# A helical minibinder on the surface of PorV

The surface this binder covers is made mostly of loops, with a few strand segments and a short stretch of helix. It mixes aliphatic and aromatic side chains with polar groups and exposed backbone. It belongs to a PorV domain-containing protein of the type IX secretion system, from Porphyromonadaceae.

Target sequence: MNQKTILTALTLCALGGSLQAQAQEAKYFNPVTAAVPSLQITPDARAAGMGDQGTSTTPDPYSQYWNPAKFAFITSKAGFTLGYTPWLSRLVSDIALMQVSGYMKLGEDDRQALGASLRYFTMGKLPSWDASGRSLGEAHPNEFAIDASYSRKLSESYSMAVALRYIHSDQGTKEQGNNPGSALTADISGYLRKYISIGSAESLWSLGFNVRNIGSKISFDGGTTSSFVPANLGIGTGLLYPIDELNMISLNVEANKLLVPTPPLGDAKKAEEYQKISAVSGIFRSFTDAPGGFSEELKEVHWSIGAEYNYNDKFFMRAGYSYLHPTKGNLQAFTAGAGFRISAFRVDASYLMSTISDNPLDQTLRFNLAFDIEGLRSLFK

Starting binder, 67 residues: MKLEDMGKTGNPYYTLFRYLFLKYKHLKRKVEEEGEDLEDELKEAKKKLRMAIKHYLQFAEFDPEVD

Structure prediction before any mutation:
């Protein structure tokens, strides 16, 4: 879009290397932040159990969030999911993310698919008081998003997808001049899978990418100021290895990076200039704009590694680890997950075990129910 | 980034942190100034506020010298 802005960002990145040395002498903590943070909450227990990744994992009904290109390779003609995630339960019991999603295959040879989802995030009722102890009423923060996707096989090994998303956020601070905001975003994604030989076993190697939430900034004050939505690049790879006819194990690694410019440090003029960066320019600048240079840019990557054991496509066990550098957010945790397939239904759950003491995300539980049409038809013949 | 600027970035965690902070201050006043028997509630509110400060450090600018 703005080539001059892109060139300026590349020039500033070259200069930022020297500023990194000076910034590292102070107590350094500069996370990348975005509006509508509920968009970053993992909605499904499969991905959560694998350390918050789903871009390169095998196709499943949960693919709408992680990589809808996977729907082009899914075998069932249609399905849908329900999800419930209590969030920050150690702080407030009424915070939760709820989601519903679905997909359907199109065409006689099932090379195309449509997907859709709705996600709803709420913090319930949050009372407020003034300095003298009098009640000021209650805040009701909530956010939701609706999206739709189209995916298509481009070859027998490769698929791509696009998605559109409407976002609504009400942070419950109207008395501070913050009204609800809305935004429109788009995604582009791809998924590659190939069979390869490892020893005597034919294994399935996969690659995936997903660029999520490309679109406008969001405003809570009638457009006077605006904030970045959490645009994100996800890239993953994995291997599904068949131990025998009933037992399969997979290993996946994924990197996710917010495509949001790194906030400037300690300067009101730089903060004002940061506010003026467009969403598109911000995506390109996000790779080169960290005050600490390339070293700091690498620390903005959220890493996930995970494994899944699959017994006869009926029982699943998962373990994972997620890592974000402490200067960028202190996000380090082990995860575990389990799933059962019973006829047309699949039930999945996950559990998070933080390595950081007093982490309010510790012990986070997720629950999902999934259906597919093939399983439903098998009940009726 | 200051706590109040966090609210303008569309971050509902500002609203949550503000609630926990005000609840703690409200209970502290009732126990210490009004003599009410709410010590268990105050202890829990303090613990939750401490946890929220750690969560805030994950998602917003860190400033340990503000307190």
């Amino acid at each position: 879009m703005n080539q001059k802005t892109i060139l300026t960002a590349l020039t500033l990145c070259a200069l930022g290397g020297s500023l990194q040395a000076q910034a590292q002498e102070a107590k350094y903590f500069n996370p990348v932040t975005a509006a509508v943070p509920s968009l970053q909450i993992t909605p499904d227990a499969r991905a959560a159990g694998m350390g918050d990744q789903g871009t390169s994992t095998t196709p499943d009904p949960y693919s709408q969030y992680w990589n809808p290109a996977k729907f082009a390779f899914i075998t069932s003609k249609a399905g849908f999911t329900l999800g419930y995630t209590p969030w920050l339960s150690r702080l407030v019991s009424d915070i939760a993310l709820m989601q519903v999603s679905g997909y359907m295959k199109l065409g006689e040879d099932d090379r195309q698919a449509l997907g859709a989802s709705l996600r709803y995030f709420t913090m319930g009722k949050l009372p407020s008081w003034d300095a003298s102890g009098r009640s000021l009423g209650e805040a009701h923060p909530n956010e939701f998003a609706i999206d739709a996707s189209y995916s298509r096989k481009l070859s027998e090994s490769y698929s791509m997808a696009v998605a559109l998303r409407y976002i609504h956020s009400d942070q419950g601070t109207k008395e501070q001049g913050n009204n609800p905001g809305s935004a429109l975003t788009a995604d582009i994604s791809g998924y590659l899978r190939k069979y390869i030989s490892i020893g005597s076993a034919e294994s399935l190697w996969s690659l995936g990418f997903n660029v999520r939430n490309i679109g406008s900034k969001i405003s809570f004050d009638g457009g006077t100021t605006s904030s970045f939505v959490p645009a994100n690049l996800g890239i993953g790879t994995g291997l599904l290895y068949p131990i025998d006819e009933l037992n399969m194990i997979s290993l996946n690694v994924e990197a996710n990076k917010l495509l949001v410019p790194t906030p400037p440090l300690g300067d009101a003029k730089k903060a004002e200039e940061y506010q003026k960066i467009s969403a598109v320019s911000g995506i390109f600048r996000s790779f080169t704009d960290a005050p600490g240079g390339f070293s700091e840019e690498l620390k903005e990557v959220h890493w996930s590694i995970g494994a899944e054991y699959n017994y006869n496509d009926k029982f699943f066990m998962r373990a994972g680890y997620s890592y974000l550098h402490p200067t960028k957010g202190n996000l380090q945790a082990f995860t575990a997950g389990a799933g059962f397939r019973i006829s047309a239904f699949r039930v999945d759950a996950s559990y998070l075990m933080s390595t950081i003491s007093d982490n309010p995300l510790d012990q986070t539980l997720r629950f999902n129910l999934a259906f597919d049409i093939e399983g439903l038809r098998s009940l009726f013949k | 980034m200051k706590l109040e600027d966090m609210g303008k970035t569309g971050n509902p965690y500002y609203t949550l942190f503000r609630y926990l902070f005000l609840k703690y201050k409200h209970l502290k006043r009732k126990v210490e100034e009004e003599g009410e028997d709410l010590e268990d509630e105050l202890k829990e509110a303090k613990k939750k506020l401490r946890m929220a400060i750690k969560h805030y450090l994950q998602f917003a600018e860190f400033d340990p010298e503000v307190d």

All structures and binding effects here are computed, and none is measured. Each design is made from the current lead, initially the starting binder, and compared with it. Swaps always refer to binder residues.

## The first helix and the loop after the third

With K8Y, the binder is expected to bind about as tightly as before. In helix 1, K8 only grazes target Q171, N178, F220 and S227. Tyrosine settles against N178, but the binder shifts and its G7 loses a backbone hydrogen bond to target Q171. Gain and loss may cancel, and K8 stays.

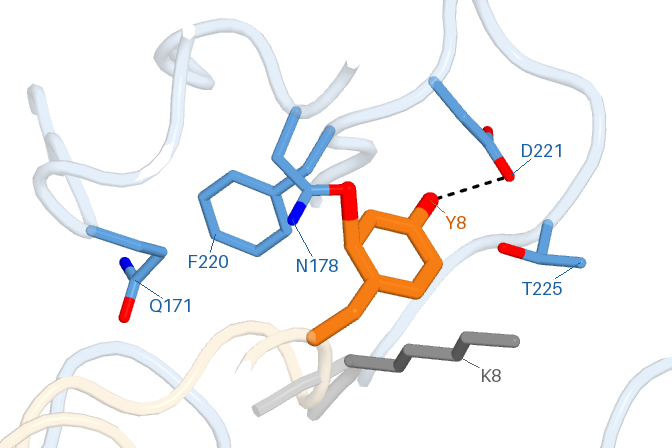
K8Y near target Q171, N178 and F220, with the old side chain gray, the new one orange and target residues blue. Dashes in these pictures mark polar contacts in a single prediction; some don't hold up in repeat predictions, and the text doesn't count them.

Under L57R, interaction with the target is predicted to be favoured. L57, in the loop after helix 3, has no lasting contact. Arginine lies against target F29 and hydrogen-bonds to the backbone of target P326, and the binder shifts position. Its long chain and charged tip plausibly suit a site offering both an aromatic ring and exposed backbone. This design becomes the current lead.

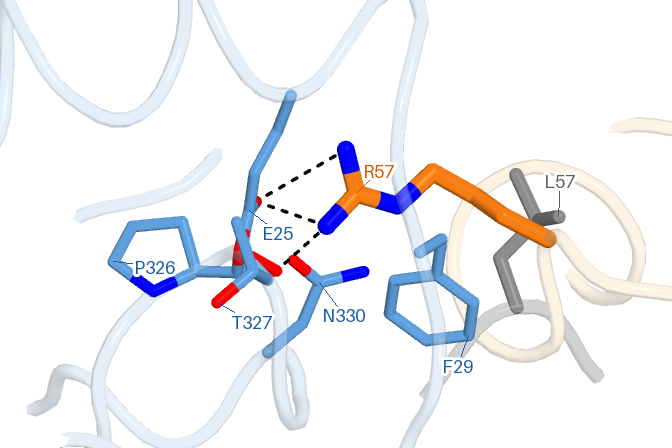
L57R with target F29, P326 and N330.

## The central helices

Next comes P12Y, and predicted affinity improves. Early in helix 2, proline touches target P37, M123, E143 and Q171. Tyrosine keeps P37, reaches S38, I41, W87 and F121, and hydrogen-bonds to W87, a bond that binder Y13 gives up. Binder G10 trades its backbone bond to target Q171 for one to V36, and binder Q58 meets target F29. The ring probably fills a largely hydrophobic recess that proline cannot span. The swap is carried forward.

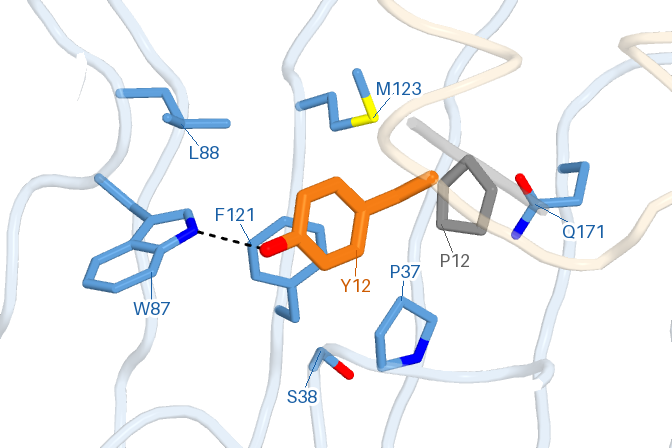
P12Y among target P37, S38, W87 and F121.

Modelled engagement of the target wanes sharply with L20F. In helix 2, leucine rests on target L91, while phenylalanine touches both L91 and V92. Other contacts rearrange: binder L22 meets target W129 and binder K48 bonds to the backbone of target L91, but binder R29 loses target A131 and S132. The ring may be too bulky here, though the contacts alone do not explain so large a drop. L20 stays.

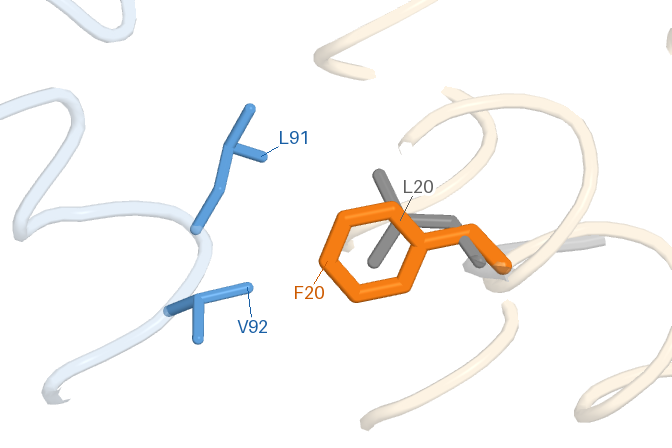
L20F beside target L91 and V92.

There is reason to expect that A52F+P64D makes binding stronger. Position 52, in helix 3, touches target L91 as either residue, but phenylalanine offers more nonpolar surface. Position 64, in helix 4, has no steady contact before or after. Binder Y19 gains target W129 and binder K48 bonds to the L91 backbone, while binder Y13, L16 and L20 lose target L88, V92 and L91, respectively. Better coverage of L91 is a plausible cause, but neither swap is tested alone. Both enter the current lead.

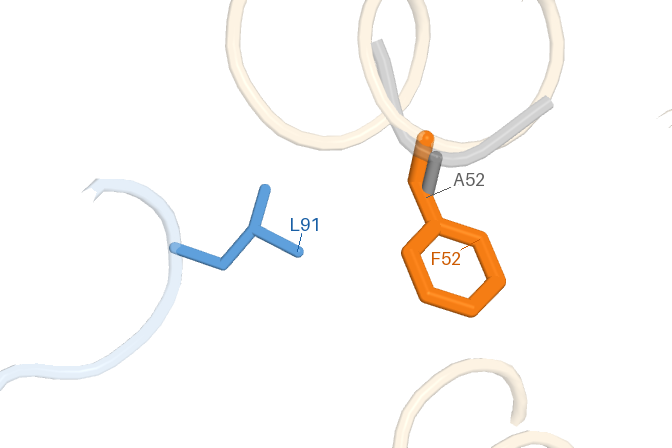
A52F beside target L91.

## The recess around target P37

What Y12S does to predicted binding is reduce it. Serine merely brushes target P37, F121, M123, E143 and Q171, giving up the tyrosine's close fit and its bond to W87. A hydroxyl on so short a side chain apparently cannot stand in for one on a ring. Y12 stays.

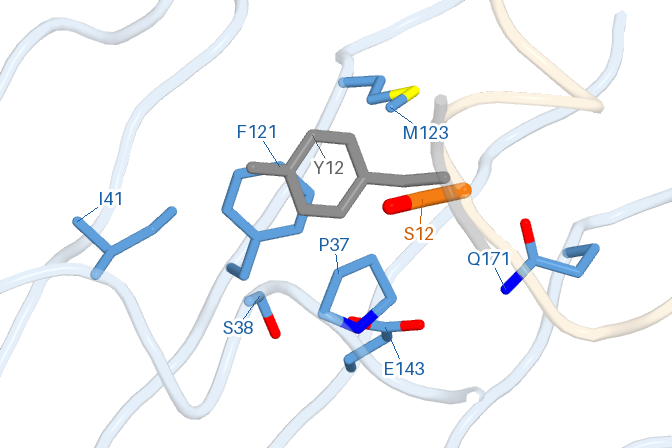
Y12S with target P37, S38, I41 and F121.

With Y12N, the binder is expected to bind less tightly. Asparagine keeps target P37 and F121 and hydrogen-bonds to E143 and Q171, but loses S38, I41 and W87. Binder Y13 picks up P37, and the backbone of binder G7 bonds to target N178. The new polar bonds, which must compete with water, seem a poor exchange for a buried ring, and the lead is unchanged.

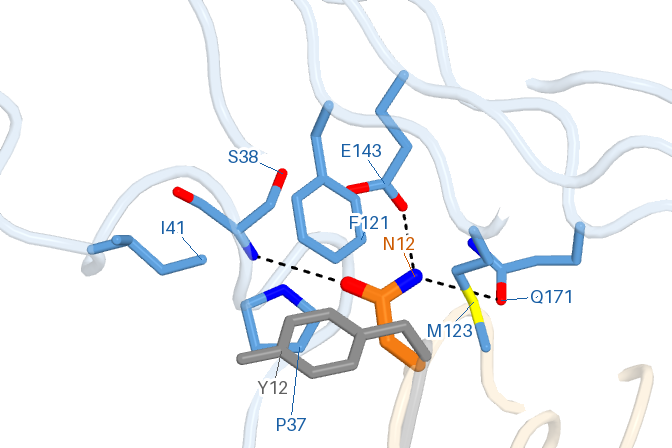
Y12N with target P37, F121, E143 and Q171.

## Acidic residues on the periphery

Under E4D+E34D, interaction with the target is predicted to be essentially unaffected. Neither glutamate, in helices 1 and 2 respectively, has a steady contact. D4 skims target Q176 and N178, and D34 remains clear. Both swaps shorten a side chain while keeping its charge, and the pair is not adopted.

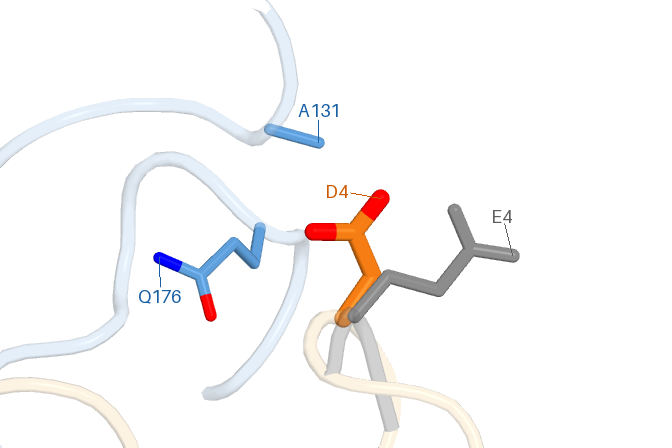
E4D near target A131 and Q176.

For E4D alone, predicted affinity is maintained. Aspartate again comes only fleetingly near target Q176 and N178, probably too lightly to matter. E4 stays.

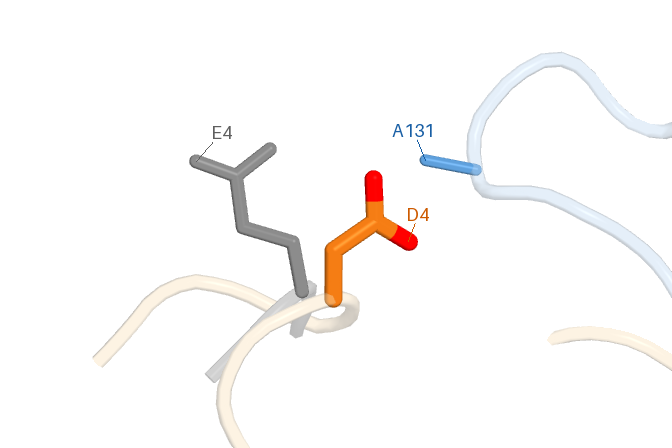
E4D near target A131.

Computed engagement also persists about unchanged with E34D alone. Position 34 remains off the interface, and a new contact between binder R18 and target Q176 brings no evident benefit. The single swaps thus agree with the pair, and E34 stays.

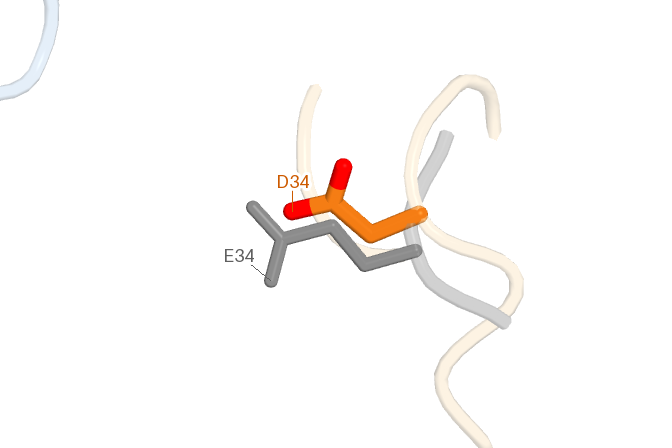
E34D, with no target residue close enough to be drawn.

## The loops and edges of the interface

There is reason to expect that R57F makes binding weaker. Arginine lies against target F29 in the current lead, whereas phenylalanine hardly reaches it. A new backbone bond from binder T9 to target S227 and a contact between binder M51 and target L91 do not compensate. Since leucine also fares worse here, reach or positive charge seems to matter more than hydrophobicity. R57 stays.

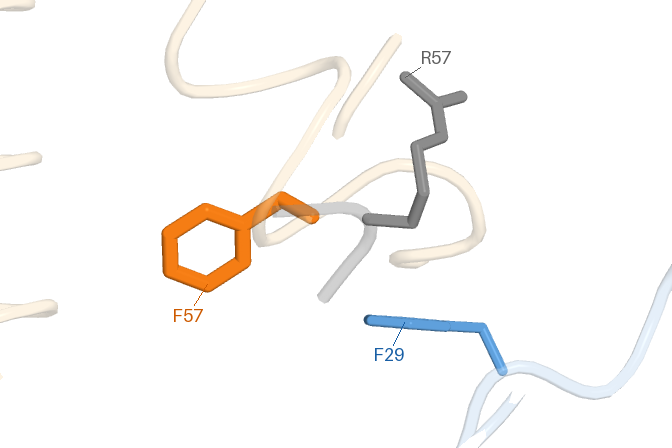
R57F beside target F29.

What G7S+N11Y does to modelled binding is reduce it. In helix 1, glycine only skirts target Q171 and N178, while serine touches Q176 and hydrogen-bonds to N178. In the following loop, N11 bonds to the backbone of target A34 and touches P37; tyrosine instead lies along T33, A34 and A35. Despite some gains nearby, binder Y12 loses its packing with target I41 and W87, and binder T15 its bond to Q171. Unseating Y12 may be the cost, though neither swap can be blamed alone. Neither is kept.

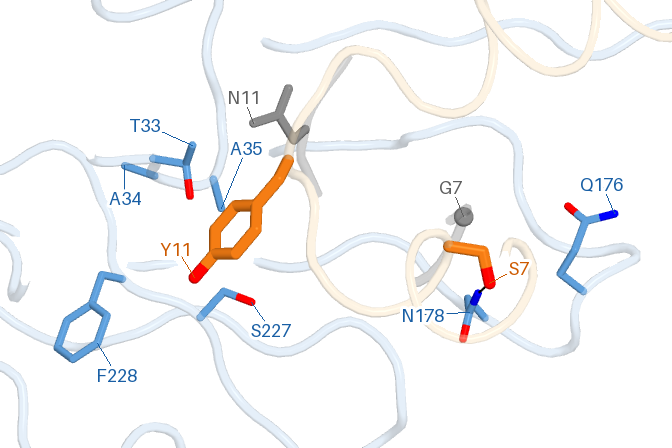
G7S+N11Y with target T33, A34, A35, Q176 and N178.

With H26N, the binder is expected to bind just about as tightly. Histidine, farther along helix 2, rests on target W129 and hydrogen-bonds to it, while asparagine makes only glancing contact with W129 and G133. This edge contact appears dispensable, perhaps because binder Y19 and K23 also cover W129. The lead keeps H26.

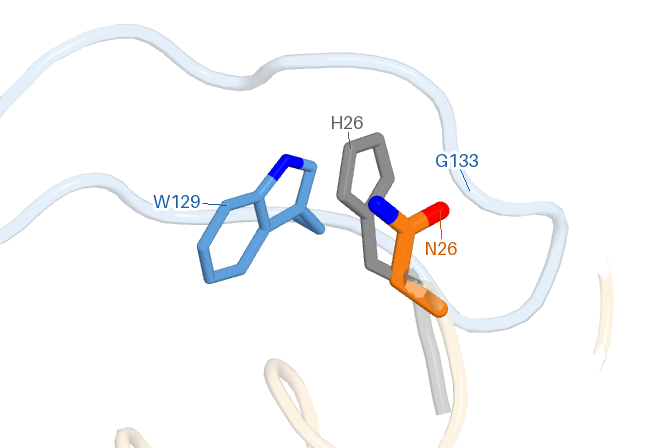
H26N beside target W129 and G133.

## The first turns of the second helix

Under Y12I, interaction with the target is predicted to be disfavoured. Isoleucine touches target P37, F121 and M123, but misses S38, I41 and W87 and has no side-chain group for hydrogen bonding. Binder Y13 gains P37 and binder R18 bonds to the backbone of target W129, without making up the loss. Hydrophobicity alone seems insufficient, and Y12 stays.

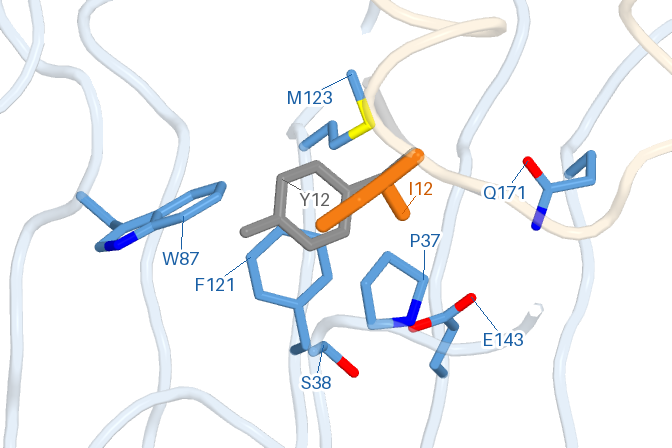
Y12I among target P37, W87, F121 and M123.

For G7A+L16Y, predicted affinity worsens greatly. Alanine replaces glycine's faint contacts with one to target T173. L16 sits against target I95 and M123, and tyrosine extends this to L91, V92 and L126. Binder Y12 gains M123, but binder Y19 loses target V92 and binder K54 its bond to S357. A large, polar-tipped ring may crowd this nonpolar patch, although G7A could also contribute. Neither swap is kept.

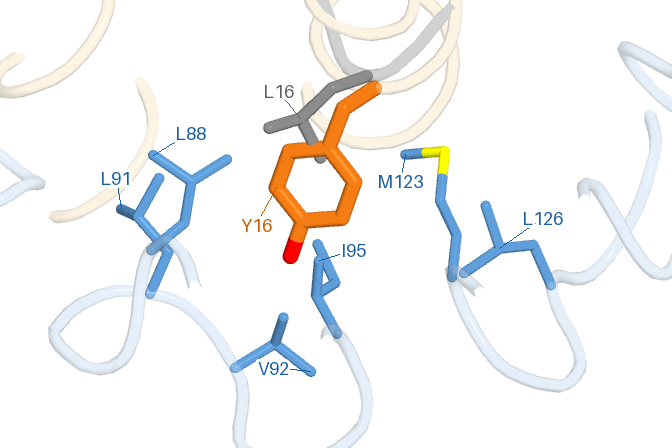
L16Y among target L91, V92, I95, M123 and L126.

## The assembled interface

The best design overall carries P12Y+A52F+L57R+P64D. It is predicted to bind far better than the starting binder, and its modelled interface is confident.

Final binder: MKLEDMGKTGNYYYTLFRYLFLKYKHLKRKVEEEGEDLEDELKEAKKKLRMFIKHYRQFAEFDDEVD

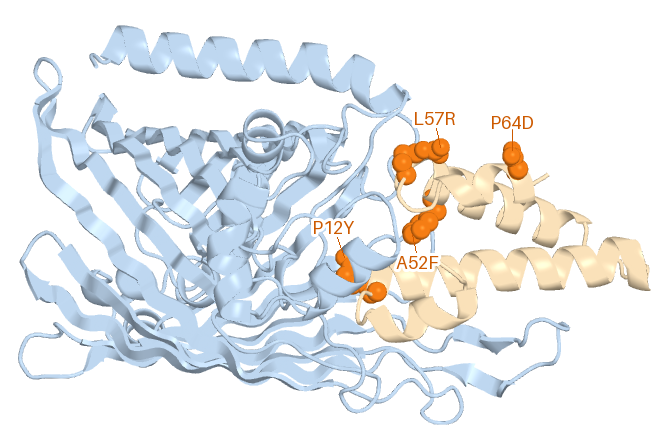
The final complex, with the target pale blue, the binder pale orange and side chains that differ from the start as orange spheres.

## What the target asks of a binder

The predictions favor tyrosine at binder position 12, reaching into target P37, S38, I41, W87 and F121 and hydrogen-bonding to W87. Proline, serine, asparagine and isoleucine all fare worse. They also favor arginine over leucine or phenylalanine at 57, against target F29. Phenylalanine at 52, covering target L91, is supported only together with D64.

Other binder contacts complete the modelled interface, though none is tested alone. G10 and N11 bond to the target backbone at V36 and A34, and T15 bonds to Q171. L16 and Y19 cover the nonpolar patch formed by target V92, I95, M123, L126 and W129. From helix 3, K48 holds target L91, K54 forms a salt bridge with D358, and H55 hydrogen-bonds to N330 and N359.

The swaps tried at binder positions 4, 8, 26 and 34 make little predicted difference. The predictions argue against phenylalanine at 20 and against the pairs G7S+N11Y and G7A+L16Y. They favor bulk where the target appears to have room for it, since a side chain that touches more of the target can still disturb its neighbours.